The binder, a nanobody, covered a patch of β-strands and adjoining loops on fucose-binding lectin II (PA-IIL) from Pseudomonadota. This surface was rich in threonine and serine, whose short side chains offer hydroxyl groups and leave the backbone within reach. All structures and outcomes here were computed, and none rests on a binding measurement.

Target sequence: MAKQGVFTLPANISFGVTAYANSQYTETLTVLVDGVSKGTFSGTGANEVSLGHKVFNSGKGAIQVTVSAHGSASDLVSTQVVLGGKANFALLASEDGGDGDYNDCVAILNWAIG

Starting nanobody: QVQLQESGGGLVQAGGSLRLSCAASGSIIFIDIMGWYRQAPGKQRELVAHSDSDGDTDYADSVKGRFTISRDNAKNTVYLQMNSLKPEDTAVYYCNAVAILYTGKLEAYWGQGTQVTVSS

Modelled complex:
């Protein structure tokens, strides 16, 4: 299975990250650029509770997103798409239980911005 | 591998204070979450407090205002200052870390636990 939560972006660009939670546990999503944590999103709640929106610089372009909850590393599924040949998205979902609906933390990365 | 070493547990009278420490060692790239859980006999393990890499904290309602989590990222160490202890705080306290190893994978680790006993 291909690595999940790992994305290659163009170097030295800004990208946006938006995250949501559907969990009774506090979800923590962490964005790493070139192996270094640049920020976190956290929260808990039902029905797509917003964890906010942040902008990051891609550095050398090696991006990793992780999710944890209730003392455990969440299982991730992710993909990267380009719409209309121009609009770039990376999509991520996570599962911290066992029911397999993969909605406990959901994130969208997009570029270019600004 | 990551090893978590807890210290600071013991016996204390109600109203007293204890400070727990937990140091993580091993082949660690990045520790995302460090925190404390506890388990009393016959009960499920419950979150006490955790701190993420940005310094944001989360506490169980039963300890808010009495316990303070803090973290020294240079030493990969987390602390729990426990004030105004009650007999109900009696439990085995476990350190938890969720960390990225040299393999790039995020994994969870647990200490062996330290006993805290609060006498009335």

Residues are numbered sequentially along each chain, not by an antibody scheme. Every change was made in the binder, and each mutant was built on and compared with the incumbent, the best design up to that point.

## Mutant 1: D52Y/L106Q

D52Y/L106Q was predicted to be strongly deleterious. In the binder, CDR2 Asp52 had hydrogen-bonded to target Thr40, and CDR3 Leu106 had rested against target Thr66 and Ala73. The mutant could not be placed reliably. Tyrosine's bulk or glutamine's polarity may have been responsible, but their effects could not be separated.

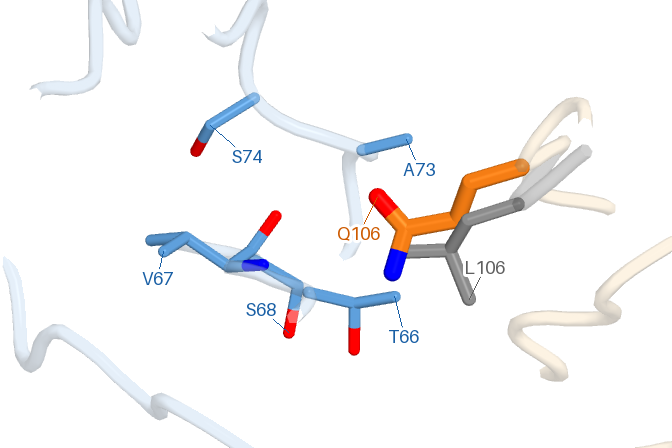
L106Q beside target Thr66, Ser68 and Ala73, with the old side chain gray, the new one orange and target residues blue. Dashes in these pictures mark polar contacts in a single prediction; a bond that most other predictions lack is treated as absent in the text.

## Mutant 2: N96Q

N96Q was predicted to bind far worse. Asn96, in the binder's CDR3, had lain against target Gly71 and hydrogen-bonded to its backbone. Glutamine keeps the amide but adds a methylene, and no dependable pose emerged. A backbone partner has little freedom to move, so side-chain length probably mattered.

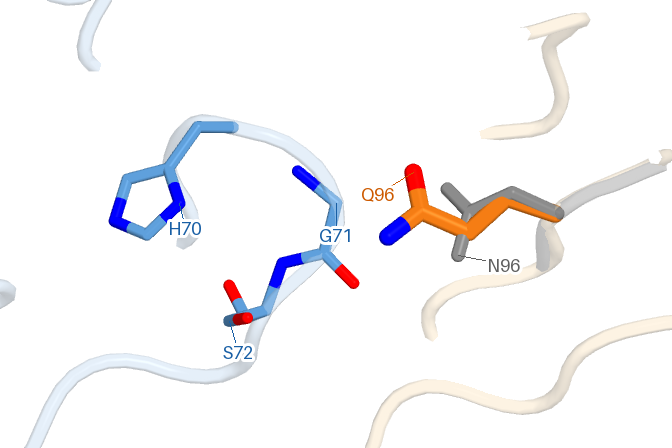
N96Q laid onto the incumbent's pose, near target His70, Gly71 and Ser72.

## Mutant 3: S53Q/L106G

S53Q/L106G was predicted to destabilize the complex severely, leaving its geometry uncertain. The binder's CDR2 Ser53 had made a hydrogen bond to target Ser37, which a longer glutamine might overshoot. Glycine at 106 removed the side chain that had covered target Thr66 and Ala73. Either change could have been costly.

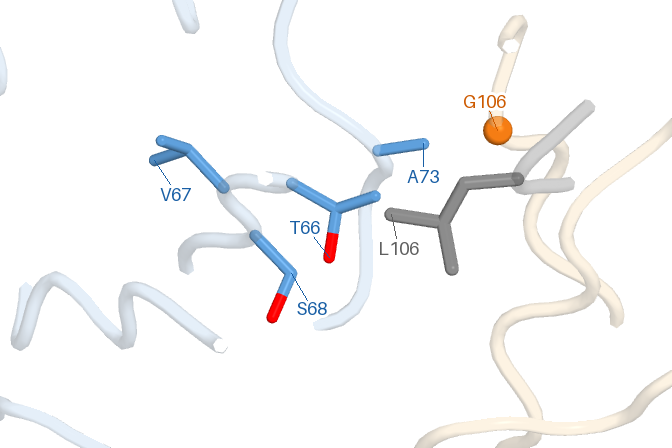
L106G beside target Thr66, Val67, Ser68 and Ala73.

## Mutant 4: I100R

I100R was predicted to be highly deleterious. Ile100, in the binder's CDR3, had made a hydrophobic contact with target Leu32. The mutant had no trustworthy pose, plausibly because a long, charged arginine is a poor partner for a leucine.

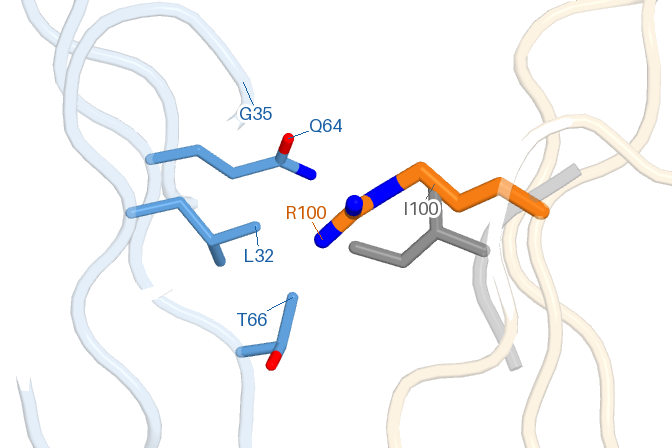
I100R near target Leu32, Gln64 and Thr66.

## Mutant 5: F30L/D54K

With F30L/D54K, the nanobody was predicted to bind much worse. Its CDR1 Phe30 had spanned target Thr30, Leu32 and Ser37. Its CDR2 Asp54 had sat against target Gly39 and Thr40, hydrogen-bonding to both the backbone and side chain of the latter. Leucine offers less surface and lysine cannot accept hydrogen bonds, but with no reliable pose neither could be singled out.

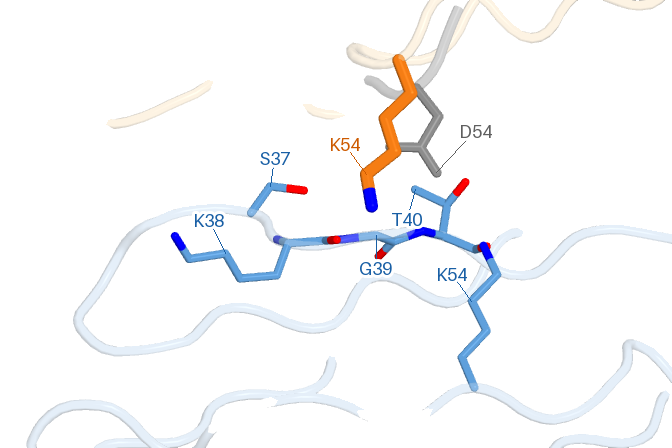
D54K laid onto the incumbent's pose, near target Gly39, Thr40 and Lys54.

## Mutant 6: D54N/L106V

D54N/L106V was predicted to be deleterious, though less so than the preceding mutants. Both changes were conservative, yet the pose was again uncertain. Asparagine kept the shape of binder Asp54 but put a donor in place of an acceptor oxygen, possibly upsetting the bonds to target Thr40. Valine may also have fallen short of target Thr66 and Ala73.

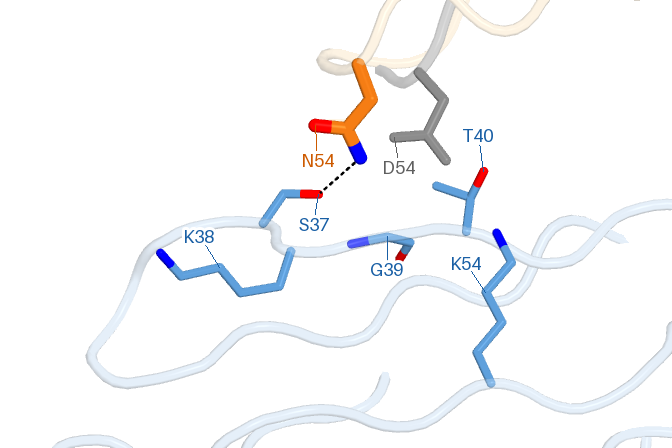
D54N beside target Gly39, Thr40 and Lys54.

## Mutant 7: D54F/N96D

D54F/N96D was predicted to destabilize the complex greatly. Phenylalanine could not reproduce the hydrogen bonds from binder position 54 to target Thr40. Aspartate at 96 lacked the amide donor that had probably engaged the backbone of target Gly71. Two polar contacts were thus altered together, and no credible arrangement was found.

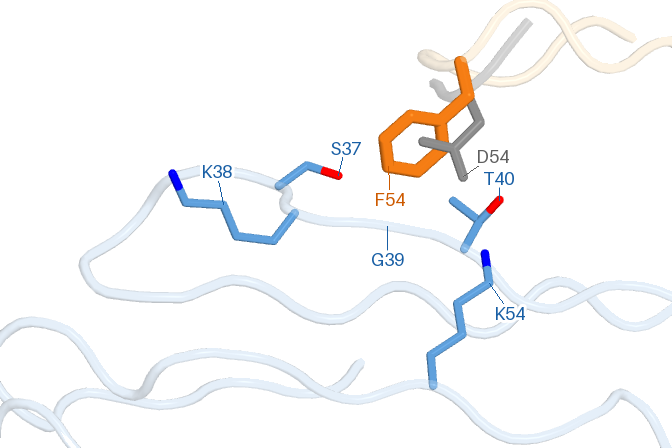
D54F laid onto the incumbent's pose, near target Ser37, Gly39 and Thr40.

## Mutant 8: S53D/V98P

The S53D/V98P pair was predicted to bind far worse and gave no dependable pose. Aspartate added charge where binder Ser53 had bonded to target Ser37. Proline replaced CDR3 Val98, which had nestled against target Gly71, Ser72 and Ala73, and may have distorted the binder's backbone. The share of each remained unknown.

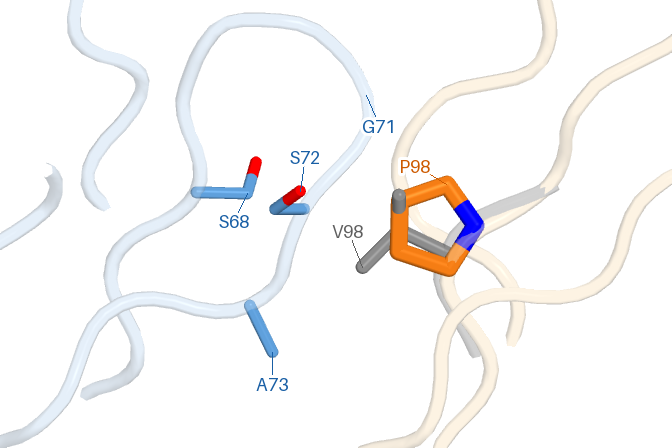
V98P laid onto the incumbent's pose, near target Gly71, Ser72 and Ala73.

## Mutant 9: D56V/T103A

D56V/T103A was predicted to be beneficial, and it became the incumbent. At CDR2 position 56, valine only grazed target Thr40 and Ser42, as aspartate had. In CDR3, Thr103 had brushed target Lys3, whereas alanine made no lasting contact. Binder Asp52 gained packing against target Thr28. These small shifts did not clearly explain the gain, and neither change could be credited alone.

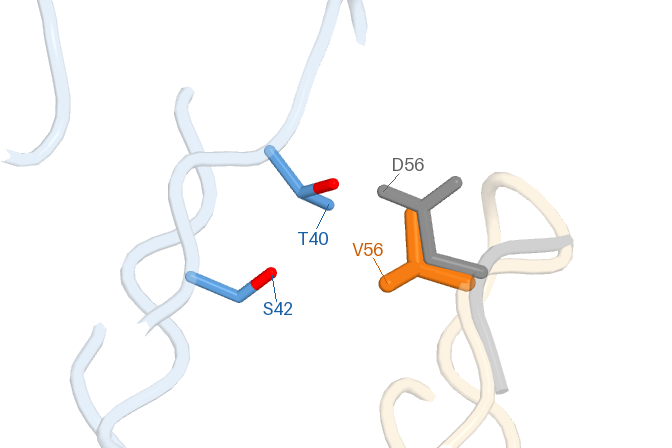
D56V beside target Thr40 and Ser42.

## Mutant 10: V98D

V98D was predicted to be severely deleterious. Binder Val98 had fitted against the target loop from Gly71 to Ala73, and the mutant could not be positioned with confidence. A carboxylate there would presumably have given up water without finding a positive charge in return.

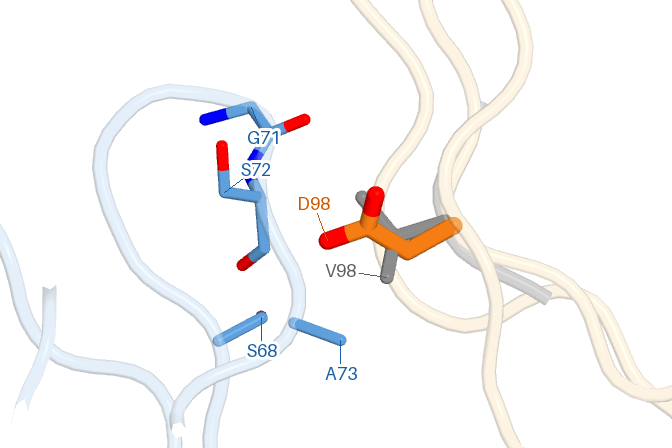
V98D laid onto the incumbent's pose, near target Ser68, Gly71, Ser72 and Ala73.

## Mutant 11: D32L

D32L was predicted to bind much worse. The binder's CDR1 Asp32 had hydrogen-bonded to target Thr30, while leucine only skimmed target Thr30, Leu32 and Thr66. Packing was also lost between binder Phe30 and target Thr30, binder Asp52 and target Thr28, and binder Val98 and target Gly71. A side chain unable to engage the hydroxyls apparently unsettled the wider interface.

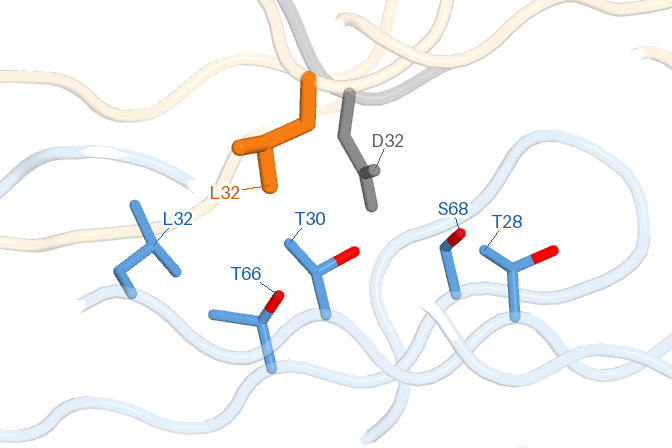
D32L among target Thr28, Thr30, Leu32, Thr66 and Ser68.

## Mutant 12: H50P/D52I

H50P/D52I was predicted to be very destabilizing to the complex, whose pose became unreliable. In the binder's CDR2, His50 had leaned on target Thr26, and Asp52 had contacted target Thr28 and hydrogen-bonded to Thr40. Isoleucine could not keep that bond, and proline may have disturbed the local backbone. Either or both could account for the loss.

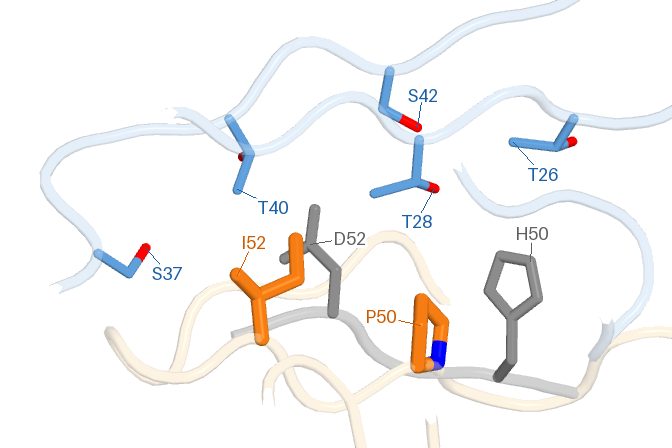
H50P/D52I near target Thr26, Thr28 and Thr40.

## Mutant 13: D32H

D32H was predicted to bind far better and was carried forward as the incumbent. Like aspartate, histidine hydrogen-bonded to target Thr30. It added bonds to the side chains of target Thr66 and Ser68 and the backbones of Thr28 and Ser68, while packing against Thr28, Leu29, Thr66, Val67 and Ser68. Binder Val98 also traded contact with target Ser72 for Ser68.

Imidazole offers a flat surface and can both donate and accept hydrogen bonds. That combination probably let it bridge neighboring target strands, where aspartate had engaged only Thr30 and leucine had supplied bulk without polarity.

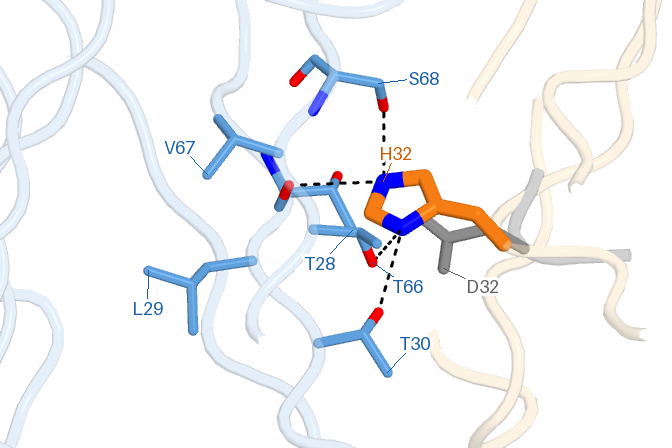
D32H among target Thr28, Leu29, Thr30, Thr66, Val67 and Ser68.

## Mutant 14: D54K/L106F

D54K/L106F was predicted to be strongly deleterious, with no reliable placement on the target. Lysine again removed the binder carboxylate that had bonded to target Thr40. Phenylalanine kept position 106 hydrophobic but may have been too large against target Thr66 and Ala73. The pairing left its own effect unresolved.

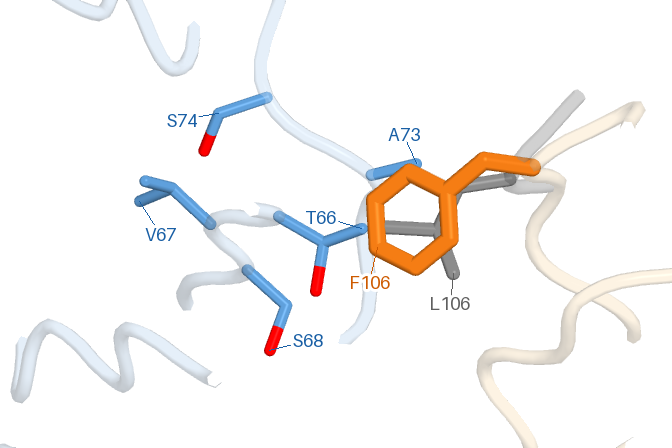
L106F beside target Thr66, Ser68, Ala73 and Ser74.

## Mutant 15: D54T/E107F

D54T/E107F was predicted to bind far worse. Binder Asp54 had been closely engaged with target Gly39 and Thr40, whereas CDR3 Glu107 had only marginal contact with target Ala73. That made position 54 the likelier cause, although this mutant, with its uncertain pose, could not establish it.

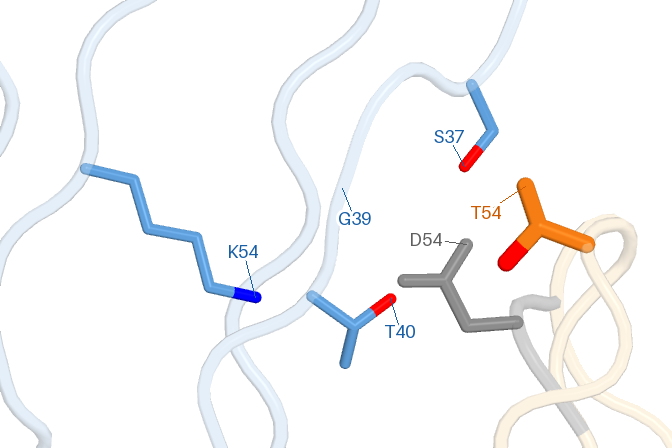
D54T beside target Ser37, Gly39, Thr40 and Lys54.

## Mutant 16: D54T

On its own, D54T was predicted to destabilize the complex severely, so this change sufficed for a large loss. No dependable pose was obtained. Threonine's hydroxyl probably could not replace a carboxylate that engaged both the backbone and side chain of target Thr40. This reading fitted the asparagine, lysine and phenylalanine mutants too.

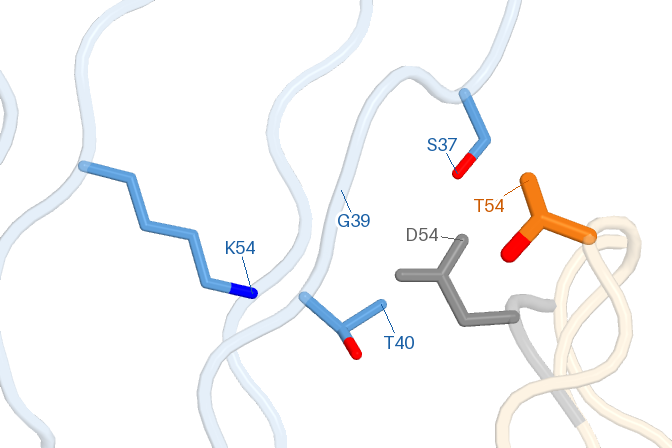
D54T as a single change, near target Gly39, Thr40 and Lys54.

## Mutant 17: V56E

V56E was predicted to be deleterious. Binder Val56 had lightly touched target Thr40 and Ser42, and glutamate held no steady contact. So faint an interaction explained little. Since the earlier gain had also involved removing an acid here, negative charge may have been unfavorable beside the binder's other CDR2 aspartates.

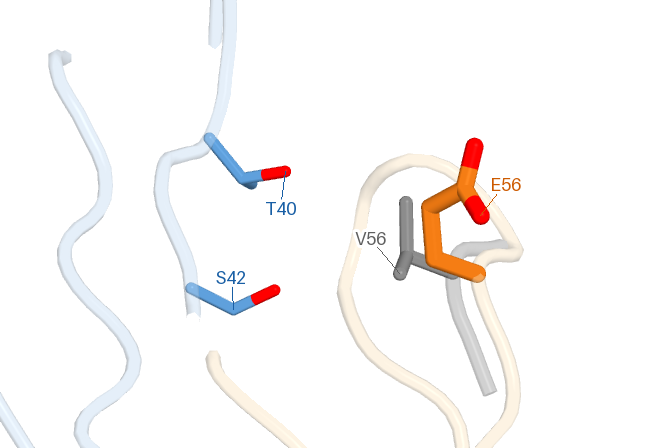
V56E near target Thr40 and Ser42.

## Mutant 18: S53H/D58N

S53H/D58N was predicted to bind much worse. In the binder's CDR2, Ser53 had hydrogen-bonded to target Ser37 and Asp58 to target Thr26. Both replacements could form such bonds in principle, but histidine is much larger and asparagine alters the donor and acceptor pattern. The complex was too uncertain to show which mattered.

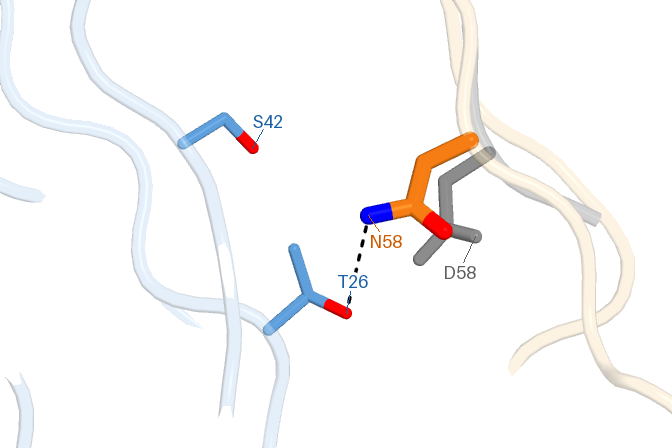
D58N near target Thr26 and Ser42.

## Mutant 19: V98A

V98A was predicted to be highly deleterious and yielded no trustworthy pose. Binder Val98 had packed against target Ser68, Gly71 and Ala73, and trimming it to a methyl group probably left a gap. Together with the aspartate and proline mutants, this suggested that the site needed valine's shape as well as its nonpolar character.

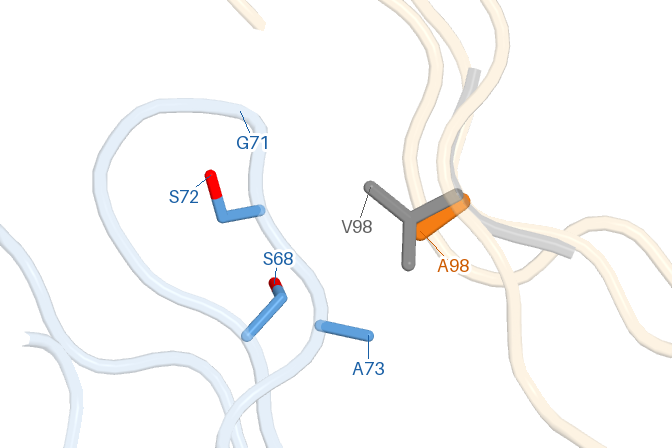
V98A laid onto the incumbent's pose, near target Ser68, Gly71 and Ala73.

## The final design

The best design overall was mutant 13, carrying D32H/D56V/T103A. It was predicted to bind far better than the starting nanobody, and its interface was modelled with confidence.

Final sequence: QVQLQESGGGLVQAGGSLRLSCAASGSIIFIHIMGWYRQAPGKQRELVAHSDSDGVTDYADSVKGRFTISRDNAKNTVYLQMNSLKPEDTAVYYCNAVAILYAGKLEAYWGQGTQVTVSS

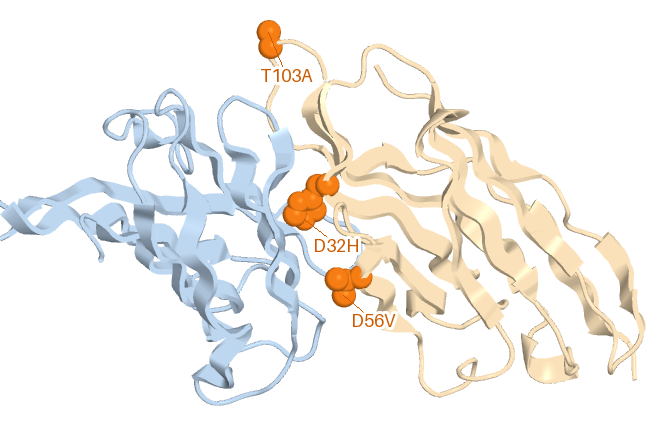
The final complex, with the target pale blue, the binder pale orange and the side chains that differ from the start as orange spheres.

## What the target wants

The predictions favored compact side chains matched closely to the target's hydroxyls and backbone. The clearest gain came from histidine at binder position 32, linking target Thr28 and Thr30 with Thr66 and Ser68. Single changes also supported keeping binder Asp54 at target Thr40, Asn96 at the backbone of target Gly71, and Val98 against target Ser68, Gly71 and Ala73. Isoleucine was preferred to arginine at binder position 100, although its contact with target Leu32 was not evident in the final model.

Binder Phe30 and Leu106 supplied nonpolar packing, His50 rested on target Thr26, and Asp52, Ser53 and Asp58 supplied hydrogen bonds. These were changed only in pairs, so their individual importance remained uncertain. Binder Ile33, Tyr37, Ala108 and Trp110 also made contact but were never varied. At the edge, valine was favored over glutamate at 56, while Ala103 was never assessed alone.

The predictions argued against a purely hydrophobic side chain at binder position 32, loss of the carboxylate at 54, a longer amide at 96, a smaller or charged residue at 98, and arginine at 100.